Fitting a nanobody to an I42 family protease inhibitor

The surface this nanobody covers is a patch of beta strands, mixing small hydrophobic side chains with polar and charged ones, beside a proline-rich loop. It belongs to a protease inhibitor I42 family protein from unclassified Roseateles.

Target sequence: MRLKFEAGKPFELKLGSAPSTGYLWEPLTPPAGLRVSELAMEQVAAPSPGDGGQQVFQVLADKPGHYVLAFQYKRRWEREPIETRVIELDLY

Starting nanobody: QVQLVESGGGLVRTGGSLRLSCAASGSNIRILLAKWYRQAPGLQREWIATIPVGSSPEYASSVEGRFTGSRENEETVYLYLNNLEPEDTAVYYCEVYLSSRRGGYWGQGTQVTVSS

Predicted starting complex, target first:
């Protein structure tokens, strides 16, 4: 997945999850210059129908560039994820 | 601190096969994404494959069905080149993106030469 956003402004990534199963998305340590934090739903800038089944992560990059960010889908007590998702970010 | 080494190129006849290797070494290496490119003399570098962790690889139409990317482990990816044609003659490059590191890392390339 390859996405394009403006650098210097926070943006949101939405990842589908099934919280009742205990599986959650966790970001891997981002590269330098990229900050990632999870938002509660009341913090989501543009909520939409069905967002209740998703985790929302706020991302901010200080500089334009090409970044690669990864998330692991796992239960917090387990070491190995059942899915890893890689997102390429072209930030202008 | 990070070294990226491509290998596995060589001279083969038309219809032959090669396995290219892209190996990263250094502290706490984990490849999240590998991309393969090739450059024939006098031509622009051409993207040929993208190999992400956790998803199916993607291929350029010129190589789809003949080339297969895979991961050996967190530090090494392969590109299998099958049913090679003289038009596949090029220097092949790997670009990798690593967990917690900024930017892509490139190797120096490996030569593939396909004779008739």

All structures and binding outcomes here are predicted rather than measured. Numbering is sequential along each chain, with no antibody scheme. Each step changes the incumbent, the best binder so far, and is judged against it. Only improvements carry forward.

Step 1 makes L33V/K35W in CDR1. Leu33 rests against target Val68 and Glu88, while Lys35 forms a salt bridge with Glu88, close to the like charge of target Arg2. Predicted affinity is severely compromised. No reliable pose emerges, plausibly because tryptophan cannot replace the charge pair and valine has less reach.

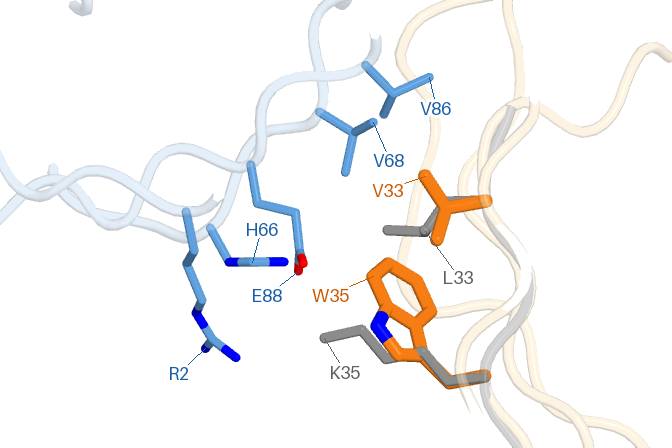
L33V/K35W overlaid on the incumbent's pose, with old side chains gray, new ones orange and target residues, including Arg2, Val68 and Glu88, blue. Throughout, dashed lines are the polar contacts of just the one model drawn; the text follows the consensus of the predictions, so the two can differ.

Step 2 makes Y97H/R102L in CDR3. Tyr97 lies against target His66 and Val68, and Arg102 grazes the area around target Pro31 and Tyr67. The computed binding verdict is neutral, so the incumbent stays. His97 keeps only Val68, while Leu102 settles onto Pro31 and Tyr67, and binder Ser100 gains a backbone hydrogen bond with target Thr29. Gains and losses may cancel.

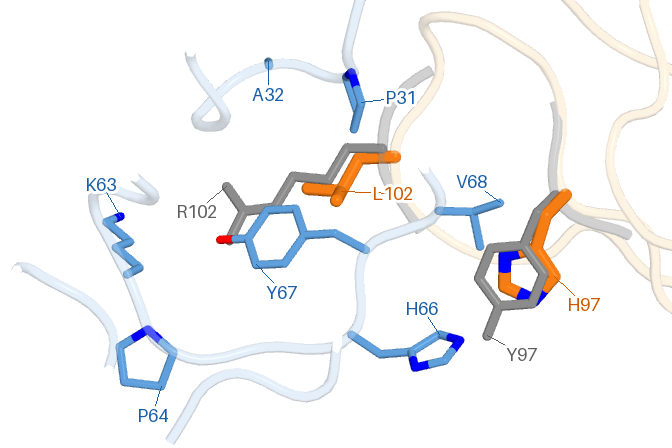
Y97H/R102L beside target Pro31, His66, Tyr67 and Val68.

Step 3 makes L33Y/G54D/Y97A/R102K. Leu33 and Tyr97 share target Val68, while Gly54 skims target Thr84 and Arg102 the loop. With these in place, predicted binding is far weaker than the incumbent's. The binder cannot be placed reliably, perhaps because both of those contacts with Val68 are disturbed.

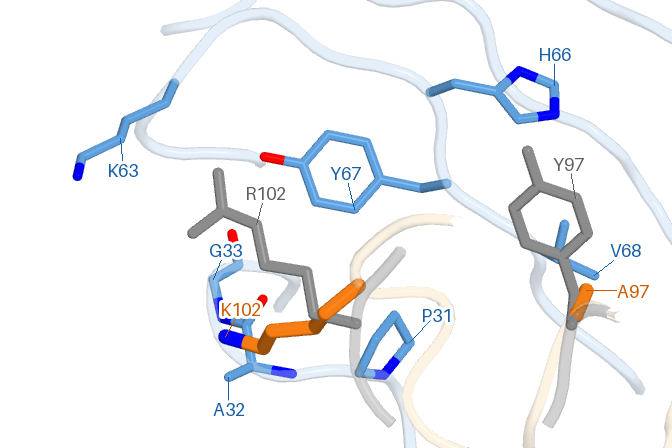
Y97A/R102K overlaid on the incumbent's pose, near target Pro31, His66 and Val68.

Step 4 makes G54D/S99D/S100Q/R101K. Ser100 leans on target Thr29, and the others brush target Thr84 or the loop. This binder is predicted to grip the target worse. Its pose is uncertain, so contacts offer no explanation, though two new carboxylates could be costly to bury.

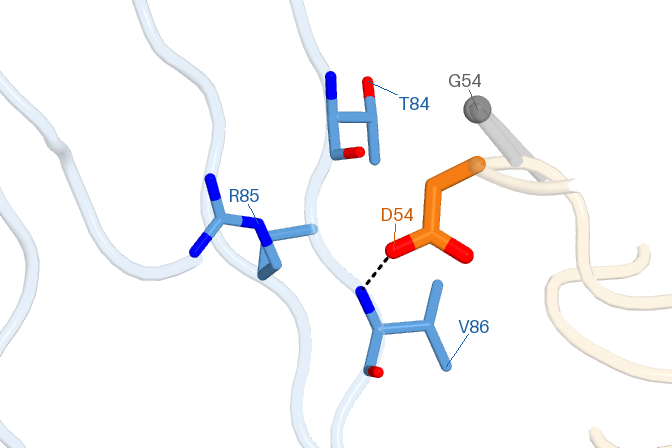
G54D beside target Thr84, Arg85 and Val86.

Step 5 makes P52Y/V53W in CDR2. Pro52 just reaches target Val86, and Val53 sits on target Thr84. In this model, the pair appears to leave the binder better at binding, and it becomes the incumbent. Tyr52 covers Val86 and hydrogen-bonds to target Glu88. Trp53 spreads over target Leu28, Gln72, Thr84 and Val86, with a backbone hydrogen bond to Thr84, and binder Leu32 also gains Val86. The rings probably cover surface that the smaller residues leave bare.

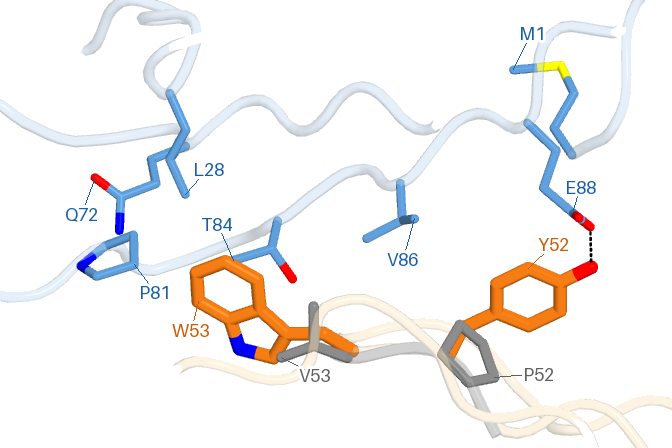
P52Y/V53W beside target Leu28, Gln72, Thr84, Val86 and Glu88.

Step 6 makes R30K/L33I/K35G/R101Y. Arg30 touches target Leu28, Leu33 spans target Val68, Val86 and Glu88, Lys35 pairs with Glu88, and Arg101 grazes target Pro31. Modelled affinity is badly compromised. There is no dependable pose, and losing the salt bridge is a likely contributor.

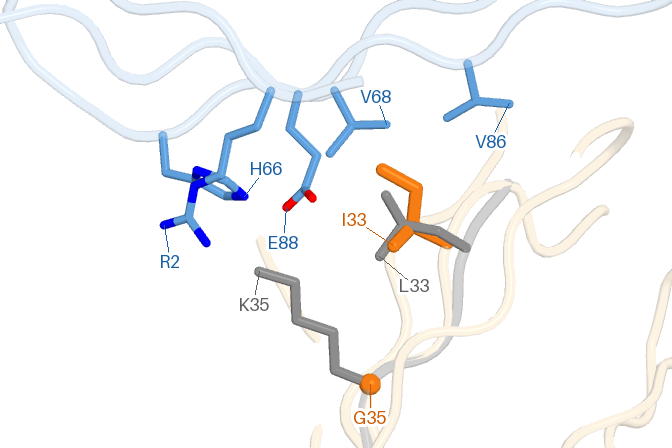
L33I/K35G overlaid on the incumbent's pose, near target Val68, Val86 and Glu88.

Step 7 makes R30G/G54Y/S99D/R102A. Arg30 rests on target Leu28, while the other three have only glancing contacts. The predicted verdict is strongly unfavorable. With no settled pose the cause is unclear, although a tyrosine replacing glycine might crowd target Thr84.

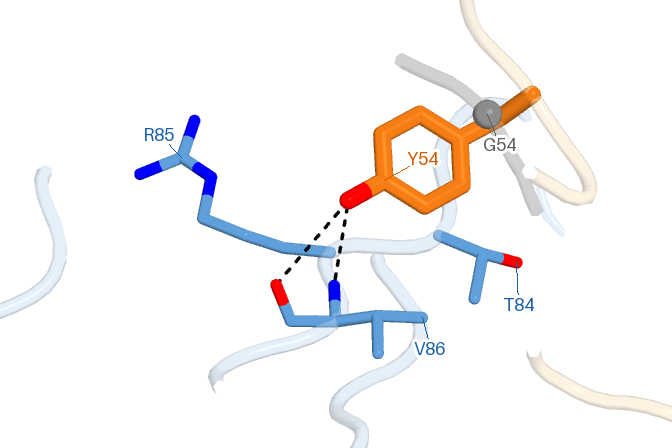
G54Y beside target Thr84, Arg85 and Val86.

Step 8 makes R30Q/L33V/Y97A/S99Y. Arg30 meets target Leu28, which Ser99 only brushes, and Leu33 and Tyr97 lie around target Val68. Computed binding is far weaker than the incumbent's. Tyr99 gains target Leu28 and Thr29, and binder Arg102 adds hydrogen bonds. However, Gln30 disengages, Val33 loses target Val86, Ala97 loses target His66, and binder Trp53 loosens. The new contacts apparently cannot repay thinner packing on the strands.

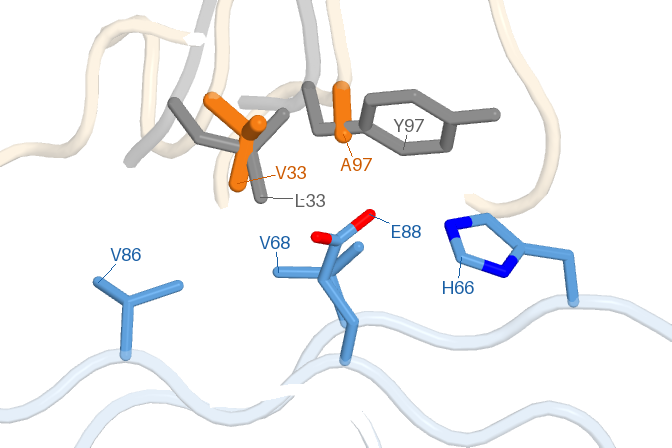
L33V/Y97A beside target His66, Val68, Val86 and Glu88.

Step 9 makes W53T/R102I. Trp53 covers target Leu28, Gln72, Thr84 and Val86, while Arg102 skims the loop and target Tyr67. This binder is expected to grip far worse. Thr53 retains only Thr84, and Ile102 hardly engages the loop, so the ring's loss seems to go uncompensated.

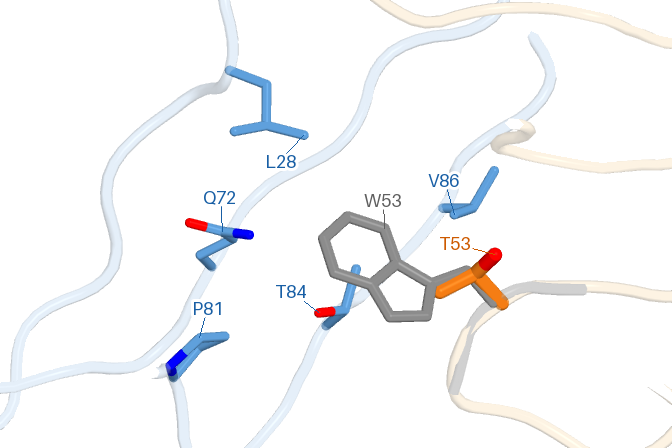
W53T beside target Leu28, Gln72, Thr84 and Val86.

Step 10 makes L33T/R102L. Leu33 lies across target Val68, Val86 and Glu88, and Arg102 grazes the loop. In this model, the binder appears far worse at binding. No trustworthy pose results. Since R102L is tolerated in step 2, suspicion falls on the short, polar threonine facing the target's valines.

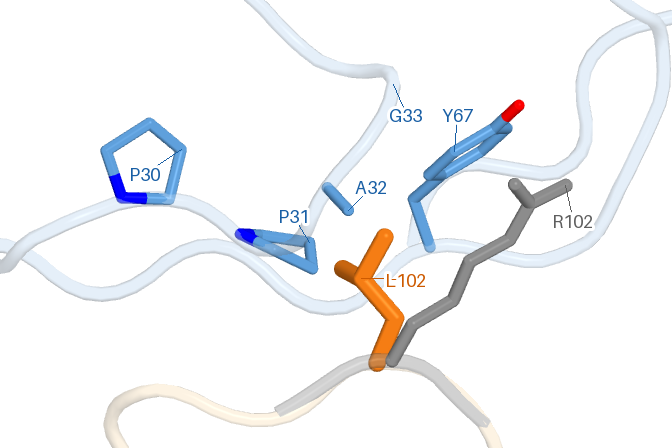
R102L overlaid on the incumbent's pose, near target Pro31, Ala32 and Tyr67.

Step 11 makes W53V/S56P/S100G/R102L. Trp53 holds its patch around target Thr84, Ser56 has no lasting contact, and Ser100 and Arg102 brush the loop. Predicted affinity is essentially unaltered, and the incumbent stays. Val53 keeps only Thr84 and binder Tyr52 loses target Val86, but Gly100 hydrogen-bonds backbone to backbone with target Thr29, and Leu102 meets target Pro31 and Tyr67. CDR3 may be making up for CDR2.

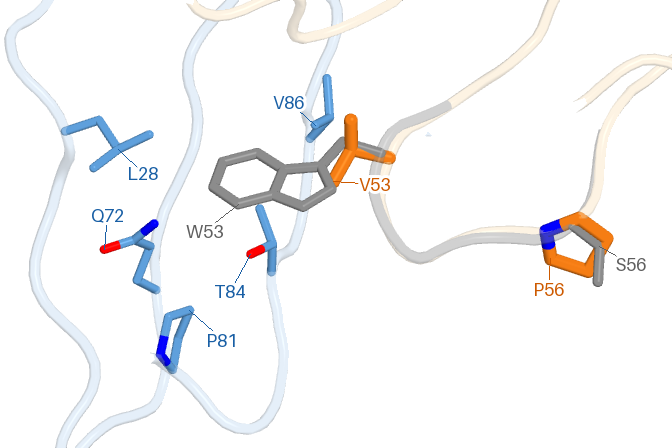
W53V/S56P with target Leu28, Gln72, Thr84 and Val86.

Step 12 makes S100G/R102Q. Ser100 lightly touches target Thr29 through Pro31, as Arg102 does target Pro31, Ala32 and Tyr67. The computed verdict is favorable, and both changes carry forward. Gly100 makes the backbone bond with Thr29, while Gln102 lies against Pro31 and Tyr67 and hydrogen-bonds to the backbone of target His66. This closer fit seems to outweigh binder Trp53 losing its hydrogen bond and its contacts with target Gln72 and Val86.

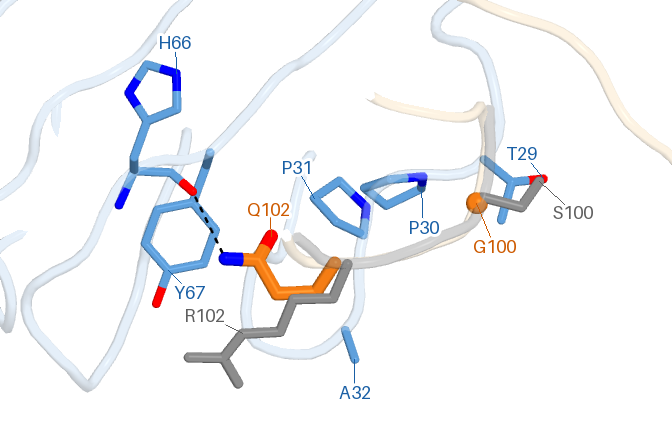
S100G/R102Q beside target Thr29, Pro31, His66 and Tyr67.

Step 13 makes Y52I/S99G/G100T/R101T. Tyr52 hydrogen-bonds to target Glu88 and Gly100 to target Thr29, while Ser99 and Arg101 skim the loop. Predicted binding is far weaker than the incumbent's. Both bonds vanish, binder Leu33 shifts from target Val68 to Val86, and binder Gln102 trades target Pro31 and His66 for a bond to Pro64. The lost bonds may have helped keep the binder aligned.

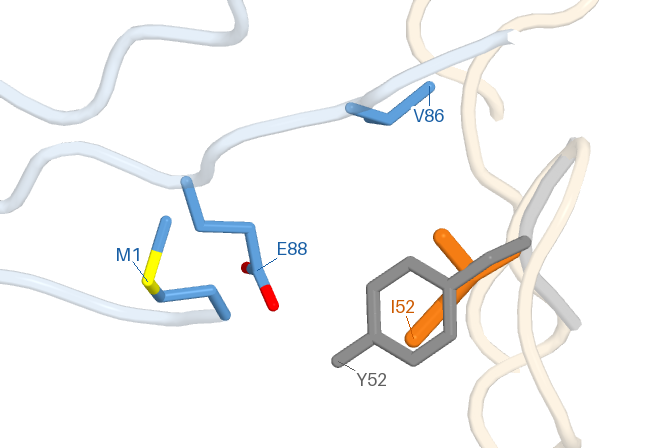
Y52I beside target Met1, Val86 and Glu88.

Step 14 makes W53V/Q102R, restoring two starting residues. Trp53 touches target Leu28 and Thr84, and Gln102 engages target Pro31, His66 and Tyr67. This binder is predicted to grip worse. Val53 keeps only Thr84, binder Tyr52 loses target Val86, and Arg102 meets target Ala32 and Tyr67 without the hydrogen bond. Binder Arg30 picks up Leu28, apparently too little to compensate. Either reversal could be responsible.

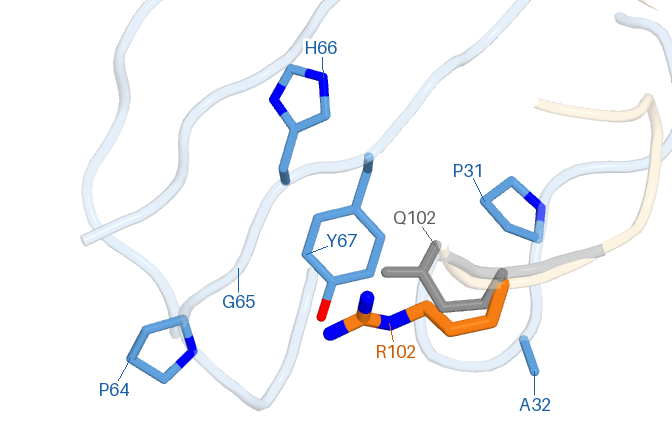
Q102R beside target Pro31, Ala32, His66 and Tyr67.

Step 15 makes I29V/Y97N/S99L/R101K. Ile29 has no stable contact, Tyr97 covers target His66 and Val68, Ser99 brushes target Leu28 and Thr29, and Arg101 grazes target Pro31. In this model, the binder appears better at binding, and it becomes the incumbent. Leu99 now presses against Leu28 and Thr29, Asn97 keeps Val68, and Val29 and Lys101 add no contacts. Binder Gly100 loses its backbone bond. Leucine's hydrophobic contact is a plausible source of the gain, but no variant isolates it.

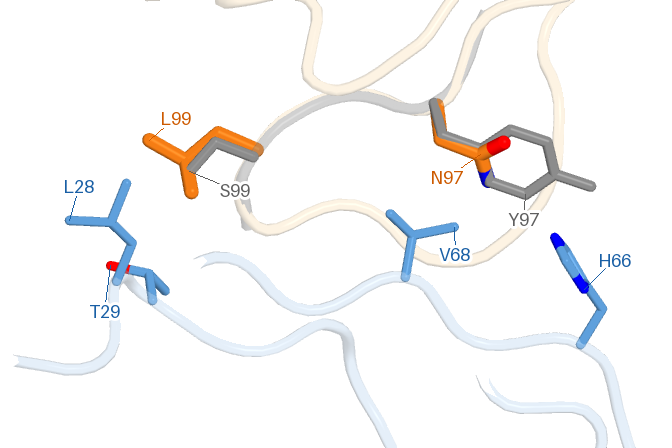
Y97N/S99L beside target Leu28, Thr29, His66 and Val68.

Step 16 makes W53Y/G100S. Trp53 bridges target Leu28 and Thr84, and Gly100 runs lightly along the loop. Computed affinity is severely compromised. Tyr53 reaches only Thr84. Ser100 meets target Thr29, but binder Leu99 loses that contact, and binder Gln102 loses target Pro31 and its bond to His66. Even a small side chain at position 100 may displace its neighbors here, though the smaller ring could also matter.

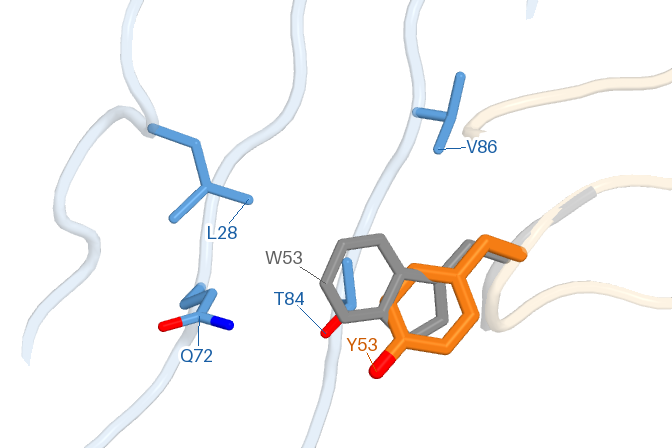
W53Y beside target Leu28, Gln72, Thr84 and Val86.

Step 17 makes K35N/G100D. Lys35 pairs with target Glu88, and Gly100 skims target Thr29 through Ala32. The predicted verdict is strongly unfavorable. No convincing pose remains, perhaps because neutral asparagine cannot form the salt bridge, aspartate crowds the loop, or both.

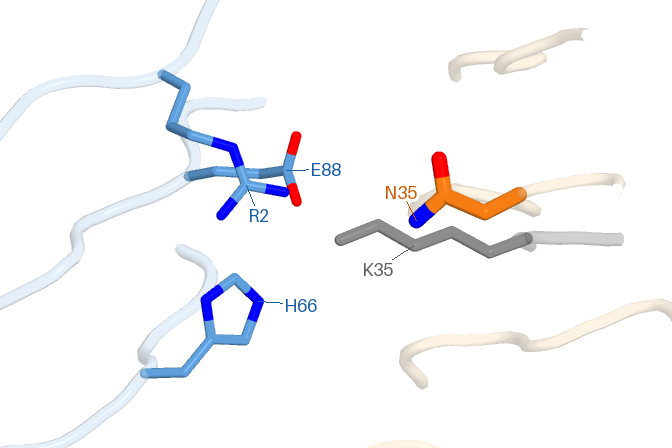
K35N beside target Arg2, His66 and Glu88.

The best design overall comes from step 15 and carries I29V/P52Y/V53W/Y97N/S99L/S100G/R101K/R102Q. It is predicted to bind far better than the start, with a confidently modelled interface.

Final nanobody: QVQLVESGGGLVRTGGSLRLSCAASGSNVRILLAKWYRQAPGLQREWIATIYWGSSPEYASSVEGRFTGSRENEETVYLYLNNLEPEDTAVYYCEVNLLGKQGGYWGQGTQVTVSS

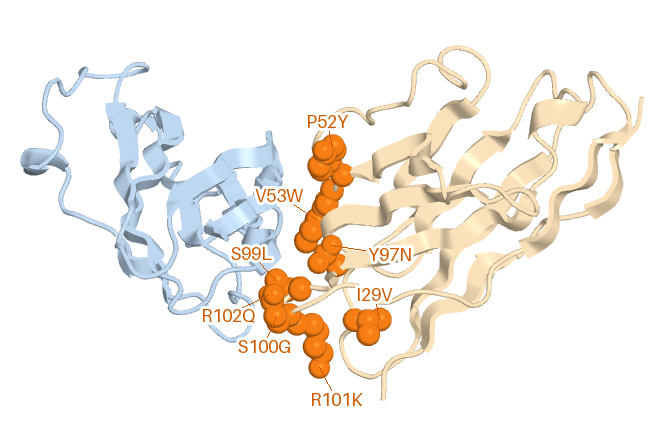
The final complex, with the target pale blue, the binder pale orange and side chains that differ from the start as orange spheres.

On the strands, the predictions favor binder Leu32 and Leu33 as hydrophobic cover for target Val68, Ala70 and Val86, with binder Lys35 and Tyr52 offering target Glu88 a positive charge and a hydroxyl. They also favor tryptophan at binder position 53 to span target Leu28 and Thr84, although valine is tolerated alongside a closer-fitting CDR3. Along the target's loop, they favor a hydrophobic Leu99, a minimal Gly100 and a neutral, hydrogen-bonding Gln102 in the binder. Position 97 need not be aromatic, since asparagine still reaches target Val68.

The predictions disfavor binders that replace Leu33, Lys35 or Gly54, cut position 97 to alanine, or restore a side chain at position 100. Each of these changes is tested only in company with others, so these cautions remain inferences.